Engineer: A lone tryptophan stands out in the mostly helical site on our target, a TfoX N-terminal domain-containing protein. The binder is a nanobody, and numbering runs sequentially along each chain.

The target sequence is: MARDPGLEELMREELGGQPGLAEKSMFGGWAFMLNGNLLCCARQDGMLIRLGKGNDGWALALPGVIQMLSGERVMHGWVRGNAKVYGDDALRRRLLDAALAYVESLPSK

The starting nanobody is: QLQLVESGGGLVQAGGSMRLSCAASRNIINIVTGWHRQAPGKQRELVAKINGGRLLYADSVKGRFTISRDNTKNTVYLQMNSLKVEDTAVYYCAAYEIKVGVWYWGQGTQVTVSS

This is the structural model for those sequences.
């Protein structure tokens, strides 16, 4: 899976200045880590967002947001937003805010 | 629905101290809670928050302000010490409910720091 530099920059602009934020190549895309925990990932097939198990129902109701799969397995608490979603400033911010709130609560790694 | 009511604001001299309180209408144990402020002509900014036992502060208030929470009273506090004129703002209690992706805001309390 190739990187999407445009999406990476949108995520970087929204997440910039967050203490404990790091970036690295991961899963064929560009991953943002918060305190050592995977937060979100920019890939050509969309914006991958870690909302946490039980926290994704509102997001999955949005057009263009779908459950993330690993093969045939559902990745509960992970969603993928398409270009219509991450191109919308309000939707992108809402999803990233939710991911930040969840991942921030996790123990540091 | 979560209601938030701030109290404790007012006029204080520079170098002084003040404590703000925010009463929540229900249990806040699993809710991100904190304080934001808005000075005249400025954008609303985060001051401090509590998330899952983790405390976070804006750089401009580190070492001077302390956020705390009493879960038995559903109340969030902001202790403000060594106040500066630049701290003058309306202070808003805020809560974020992760499960539904929703912010809740109080109506705000004015803090005025005179030189």
């Amino acid at each position: 899976m190739a990187r999407d530099p445009g999406l990476e920059e949108l995520m970087r602009e929204e997440l910039g200045g967050q203490p404990g934020l790091a970036e690295k190549s991961m899963f064929g895309g560009w991953a943002f880590m918060l305190n050592g925990n995977l937060l979100c990932c920019a890939r050509q097939d969309g914006m991958l967002i870690r909302l946490g198990k039980g926290n994704d129902g509102w997001a999955l109701a949005l057009p263009g947001v779908i459950q993330m799969l690993s093969g045939e397995r559902v990745m509960h608490g992970w969603v993928r937003g398409n270009a219509k979603v991450y191109g919308d400033d309000a939707l992108r911010r809402r999803l990233l805010d939710a991911a930040l709130a969840y991942v921030e609560s996790l123990p540091s790694k | 629905q979560l209601q938030l009511v701030e109290s404790g604001g007012g006029l204080v001299q520079a170098g002084g101290s003040m404590r703000l309180s925010c009463a929540a209408s229900r249990n806040i144990i699993n809710i991100v809670t904190g304080w934001h402020r808005q000075a005249p002509g400025k954008q609303r900014e985060l001051v401090a928050k509590i998330n899952g036992g983790r405390l976070l502060y804006a750089d401009s208030v580190k070492g001077r302000f302390t956020i705390s929470r009493d879960n038995t009273k559903n109340t969030v506090y902001l202790q403000m010490n060594s106040l500066k004129v630049e701290d003058t703002a309306v202070y808003y209690c805020a809560a974020y409910e992760i499960k539904v992706g929703v912010w809740y805001w109080g109506q705000g309390t004015q803090v005025t720091v005179s030189s």

Analyst: Every structure and outcome here is computed, and none is measured. Each variant is built on and compared with the reference, the best design so far.

Engineer: Binder N51, in CDR2, hydrogen-bonds to target E104 and the A101 backbone, and rests against S105. Is N51Y harmful or helpful?

Analyst: Harmful, the prediction says, so the start remains the reference. The variant cannot be placed reliably on the target. A bulky ring probably cannot reproduce the small amide's hydrogen bonds.

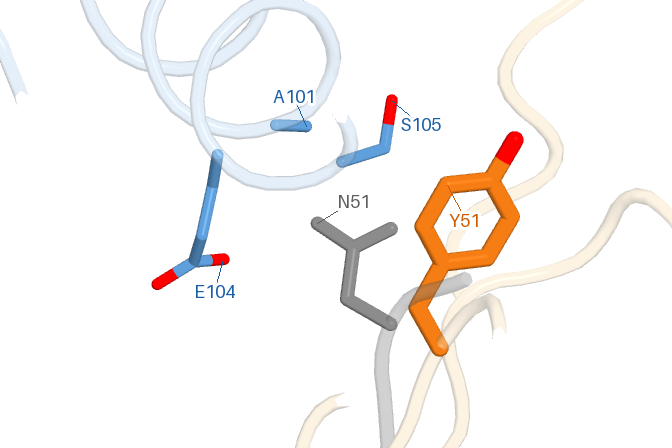
N51Y laid onto the earlier pose, with the old side chain gray, the new one orange, and target A101, E104 and S105 blue. Only one of the repeated predictions is pictured each time, with dashes for its possible hydrogen bonds; the text counts only contacts that most of the models share.

Engineer: Binder L56, also in CDR2, leans on target E104. Good or bad for binding: L56I?

Analyst: Good, as modelled, and this becomes the reference. I56 still lies against E104. Branching nearer the backbone may suit the spot, but the contacts don't explain the gain.

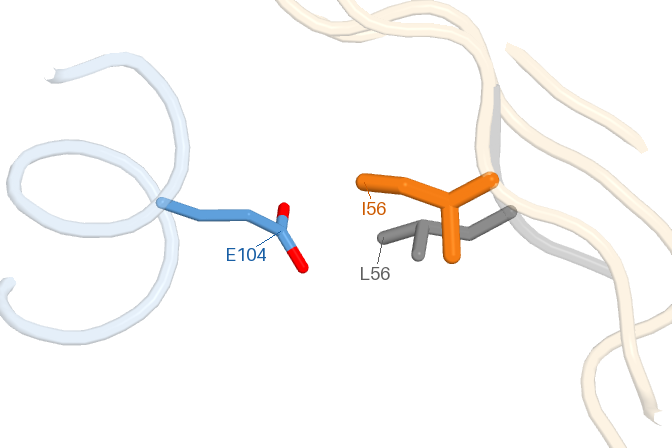
L56I beside target E104.

Engineer: In CDR3, binder V100 hydrogen-bonds through its backbone to target R94. What happens to affinity when V100I is introduced?

Analyst: Predicted affinity holds about steady, and the reference keeps valine. I100 makes the same backbone bond, which presumably gains nothing from a slightly larger side chain.

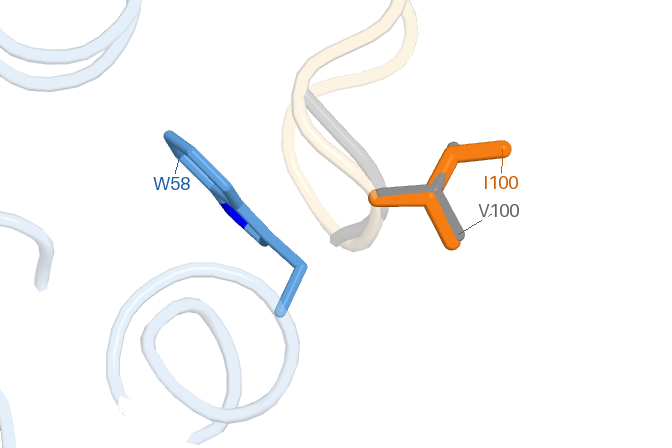
V100I with target W58.

Engineer: In the reference, R54 of CDR2 only grazes target N35, E104 and S108. How does R54T look for binding?

Analyst: Poor; predicted binding deteriorates sharply, and R54 stays. No dependable arrangement of the complex emerges. Such light contacts hardly explain that, though a long, positive side chain may matter near acidic E104.

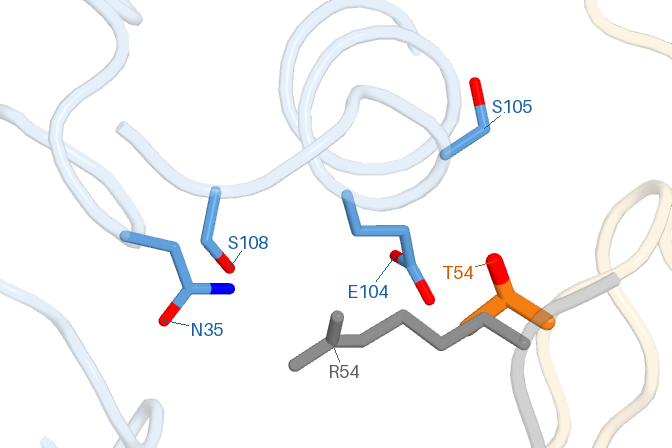
R54T with target N35, E104, S105 and S108.

Engineer: In CDR3, I98 sits against target N55 and A101, while binder K99 brushes target G54, N55 and W58. Tighter or looser binding after I98L+K99E?

Analyst: Much looser, by prediction, so the pair is dropped. The binder's placement becomes uncertain. The altered branching, the charge reversal or both could be responsible.

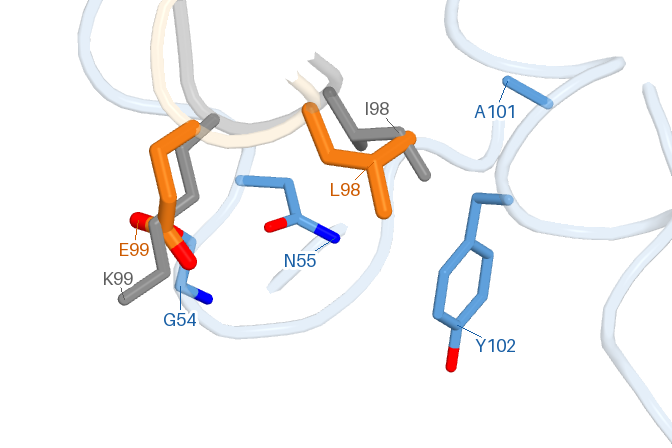
I98L+K99E laid onto the earlier pose, with target G54, N55, A101 and Y102.

Engineer: Binder Y96, in CDR3, lies across target D97, A98 and A101 and hydrogen-bonds to the A98 backbone. Is Y96F harmful or helpful?

Analyst: Very helpful in the prediction, giving a new reference. F96 covers the same residues without the hydrogen bond. Binder I98 gains a backbone hydrogen bond to target W58, and binder W103 settles against target D97. The alanine-rich helix face probably prefers a plain ring, since burying a hydroxyl can cost more than its bond repays.

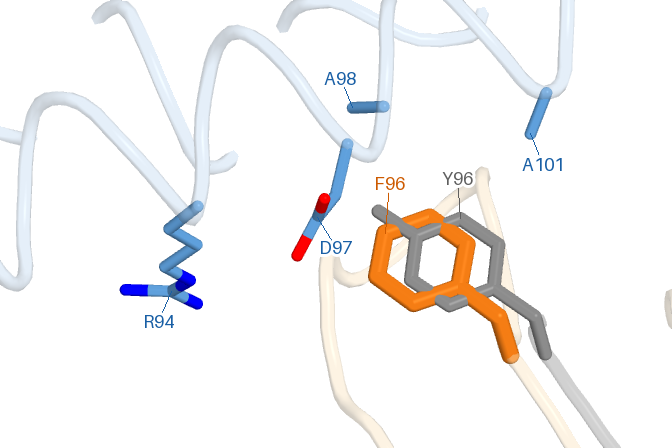
Y96F with target R94, D97, A98 and A101.

Engineer: Binder F96 now covers that patch, and binder K99 still skims target G54, N55 and W58. Good or bad for binding: F96Y+K99R?

Analyst: Bad, by a large computed margin, and the reference stands. R99 stays as peripheral as lysine. Y96 regains its hydrogen bond, but the contacts just gained by binder I98 and W103 vanish. That mirrors the previous variant, implicating the hydroxyl, though K99R may contribute.

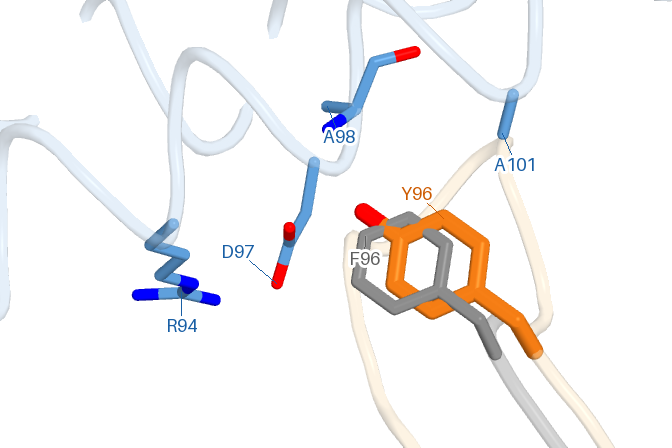
F96Y with target R94, D97, A98 and A101.

Engineer: Binder K49, in CDR2, forms a salt bridge with target E104, and binder V100 has its backbone bond to target R94. What happens to affinity with K49A+V100S?

Analyst: Expected affinity falls steeply, so neither is kept. The modelled complex is too uncertain to read. Alanine cannot form the salt bridge, a plausible cause, but serine's share can't be separated.

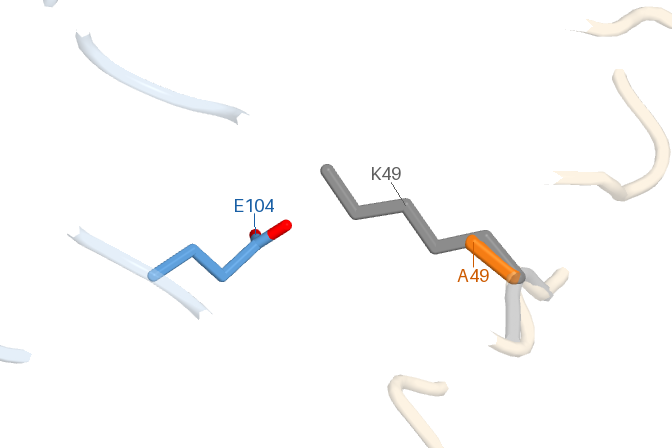
K49A laid onto the earlier pose, with target E104.

Engineer: Binder R54 now hydrogen-bonds to the target backbone at E104 and L106. Binder I98 touches target N55 and A101, with its backbone bonded to W58. How does R54K+I98L look?

Analyst: Promising: predicted binding improves, and both enter the reference. K54 keeps arginine's bonds. L98 holds on to N55 and W58, and trades A101 for target A98 and Y102. Leucine may fit better there, though neither replacement is isolated. Its success in this pair also casts suspicion on K99E in the earlier one.

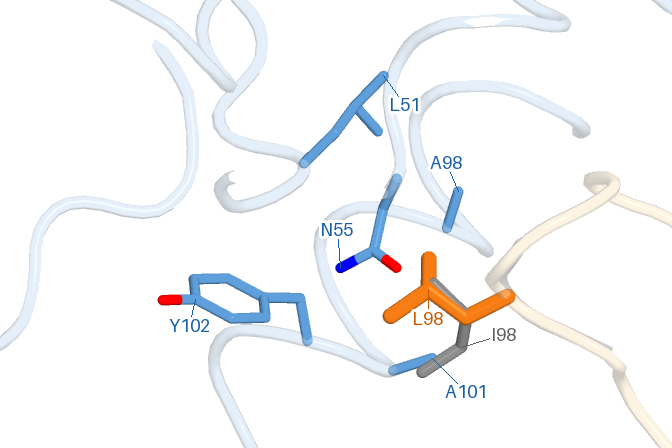
I98L with target L51, N55, A98, A101 and Y102.

Engineer: Binder N51 bonds to target E104 and the A101 backbone, while V102 in CDR3 hardly reaches target R94. Tighter or looser after N51M+V102E?

Analyst: Far looser, as computed, and both are discarded. E102 gains a salt bridge with R94, but M51 swaps its hydrogen bonds for contact with target S105. Binder K54 loses target L106, and binder L98 shifts from target A98 to A101. Losing the amide may outweigh the bridge, although E102 could carry its own cost.

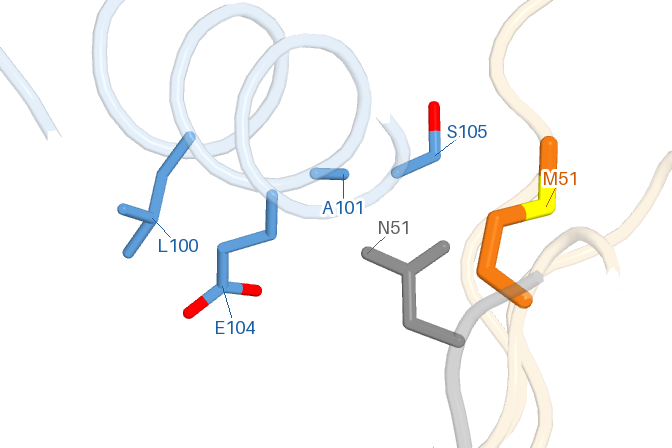
N51M with target L100, A101, E104 and S105.

Engineer: Glutamine keeps the amide that binder N51 offers target A101 and E104. Is N51Q harmful or helpful?

Analyst: Very harmful, according to the prediction, so N51 stays. No convincing bound arrangement appears. With tyrosine and methionine also in losing variants, the position seems to need an amide at just asparagine's reach.

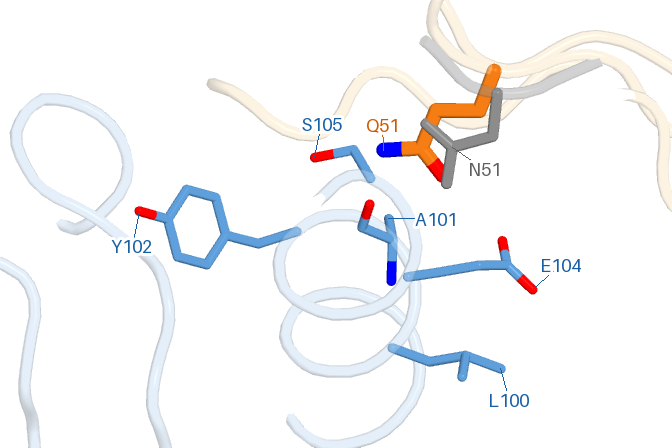
N51Q laid onto the earlier pose, with target L100, A101, Y102, E104 and S105.

Engineer: Binder V32, in CDR1, lightly touches target A101, and binder I56 rests on target E104. Good or bad for binding: V32G+I56T?

Analyst: Bad, as predicted, leaving the reference unchanged. Neither new residue keeps consistent contact with the target, although binder N51 now presses against E104. Both replacements remove nonpolar surface, so either may loosen the packing.

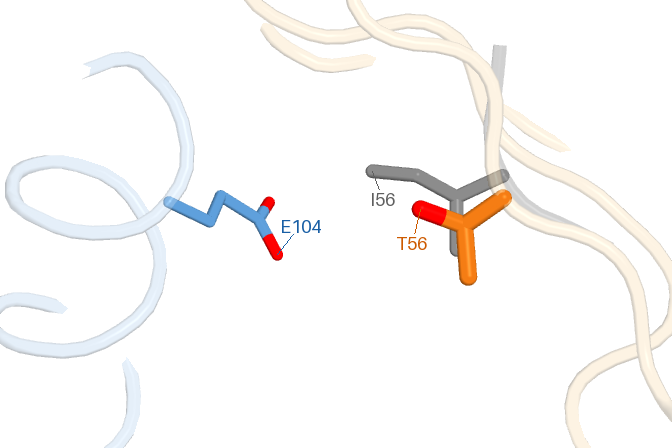
I56T beside target E104.

Engineer: In CDR3, K99 lies at the fringe of target G54, N55 and W58, and binder G101 bonds through its backbone to target R94. What happens to affinity with K99L+G101I?

Analyst: Modelled affinity drops a long way, and the pair is set aside. L99 has no lasting contact, and I101 meets W58 and R94 without the backbone bond. Binder L98 loses target N55, W58 and Y102. Elsewhere, binder L46 reaches target P19, and binder K49 bonds to target Q18 and leans on E104. The binder seems to shift, perhaps pushed by bulk at its position 101.

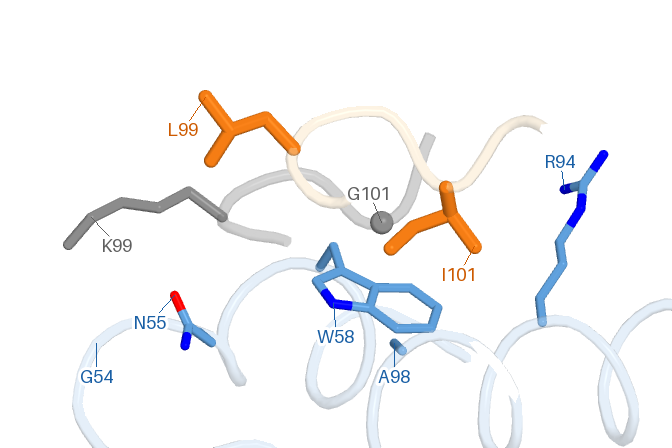
K99L+G101I with target G54, N55, W58, R94 and A98.

Engineer: Take binder G101 alone, with its backbone bond to target R94. How does G101F look for binding?

Analyst: Poor; computed binding deteriorates greatly, so glycine stays. F101 lies against target W58, R94 and A98, while binder N51 and L98 pick up target S105 and A101, respectively. But the backbone bonds from binder positions 98, 100 and 101 disappear, and binder F96 leaves target D97. The ring probably props the loop away from its partners.

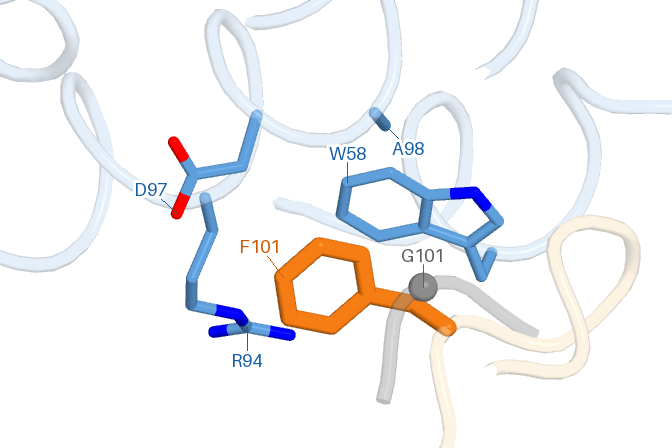
G101F with target W58, R94, D97 and A98.

Engineer: Binder K54 bonds to the target backbone at E104 and L106. W103, in CDR3, rests on target D97 and hydrogen-bonds to it. Tighter or looser after K54Q+W103H?

Analyst: Looser, in the prediction, and neither carries forward. H103 preserves both kinds of contact with D97, whereas Q54 only brushes E104. That points toward the loss of lysine, without clearing histidine.

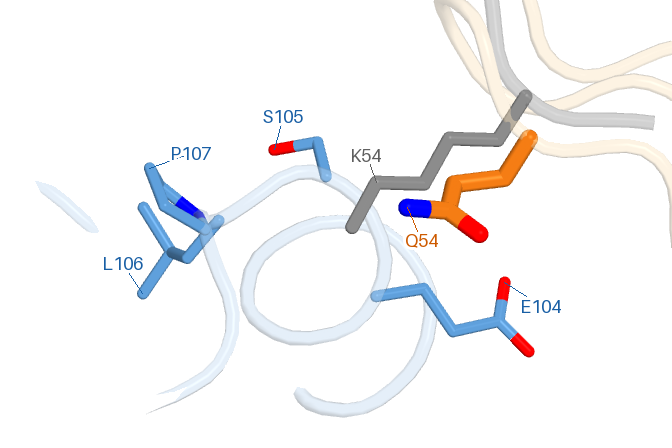
K54Q with target E104, S105, L106 and P107.

Engineer: Back at binder G101, whose backbone holds target R94, is G101K harmful or helpful?

Analyst: Severely harmful, as modelled, so the reference holds. The binder finds no well-defined position. Charge repulsion from R94 may contribute, but variants with uncharged isoleucine and phenylalanine also fare badly, so lack of room is the likelier common cause.

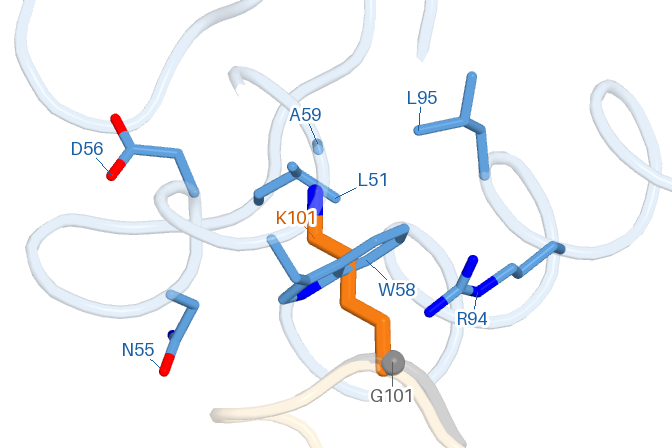
G101K laid onto the earlier pose, with target residues including N55, W58, R94 and L95.

Engineer: Binder W103 has its hydrogen bond and ring contact with target D97. Good or bad for binding: W103K?

Analyst: Bad, by prediction, and tryptophan stays. K103 forms a salt bridge with D97, but binder F96 loses touch with that residue, and binder L98 with target A98. The broad ring may support neighbouring packing in a way that a charge pair cannot.

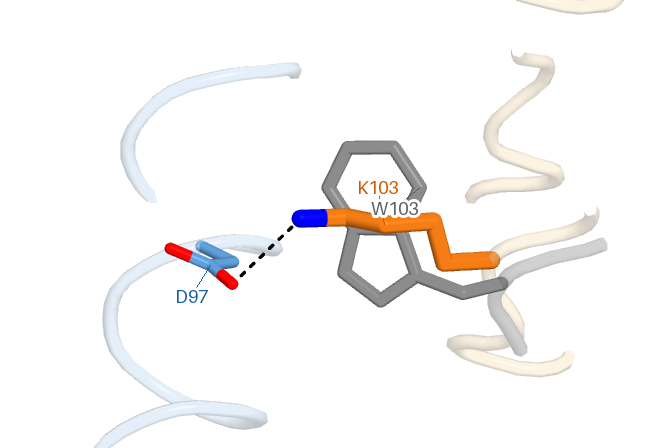
W103K beside target D97.

Engineer: Which design is best overall?

Analyst: The one carrying R54K+L56I+Y96F+I98L. It ranks far above the start, and its interface is predicted with confidence.

Its sequence is: QLQLVESGGGLVQAGGSMRLSCAASRNIINIVTGWHRQAPGKQRELVAKINGGKLIYADSVKGRFTISRDNTKNTVYLQMNSLKVEDTAVYYCAAFELKVGVWYWGQGTQVTVSS

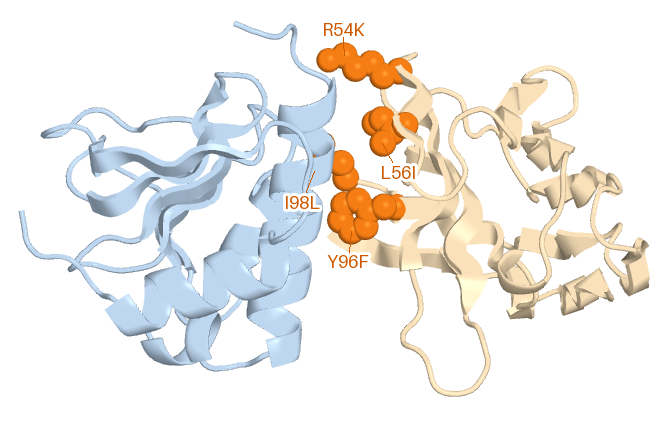
The final complex, with the target pale blue, the binder pale orange and the side chains that differ from the start as orange spheres.

Engineer: What does this target want from a binder?

Analyst: The predictions favor a CDR2 gathered around target E104. Binder K49 supplies the salt bridge, N51 a short amide that also reaches the target's A101 backbone, and I56 branched nonpolar packing. Binder position 54 does best with a long, positive side chain that can bond to the target backbone at E104 and L106.

In CDR3, they favor a ring without a hydroxyl at 96, over target D97, A98 and A101. Binder position 98 suits an aliphatic side chain, leucine in the best design, and 103 suits tryptophan against target D97. Valine or isoleucine serves at binder position 100, with glycine at 101 apparently letting the backbone approach target R94.

They argue against enlarging binder N51 or G101, restoring the hydroxyl at 96, or making 54 neutral. Paired replacements also suggest caution about trimming binder V32, K49 or I56, or making K99 acidic. Variants that gain a salt bridge or extra packing while giving up established contacts are repeatedly predicted to bind more weakly.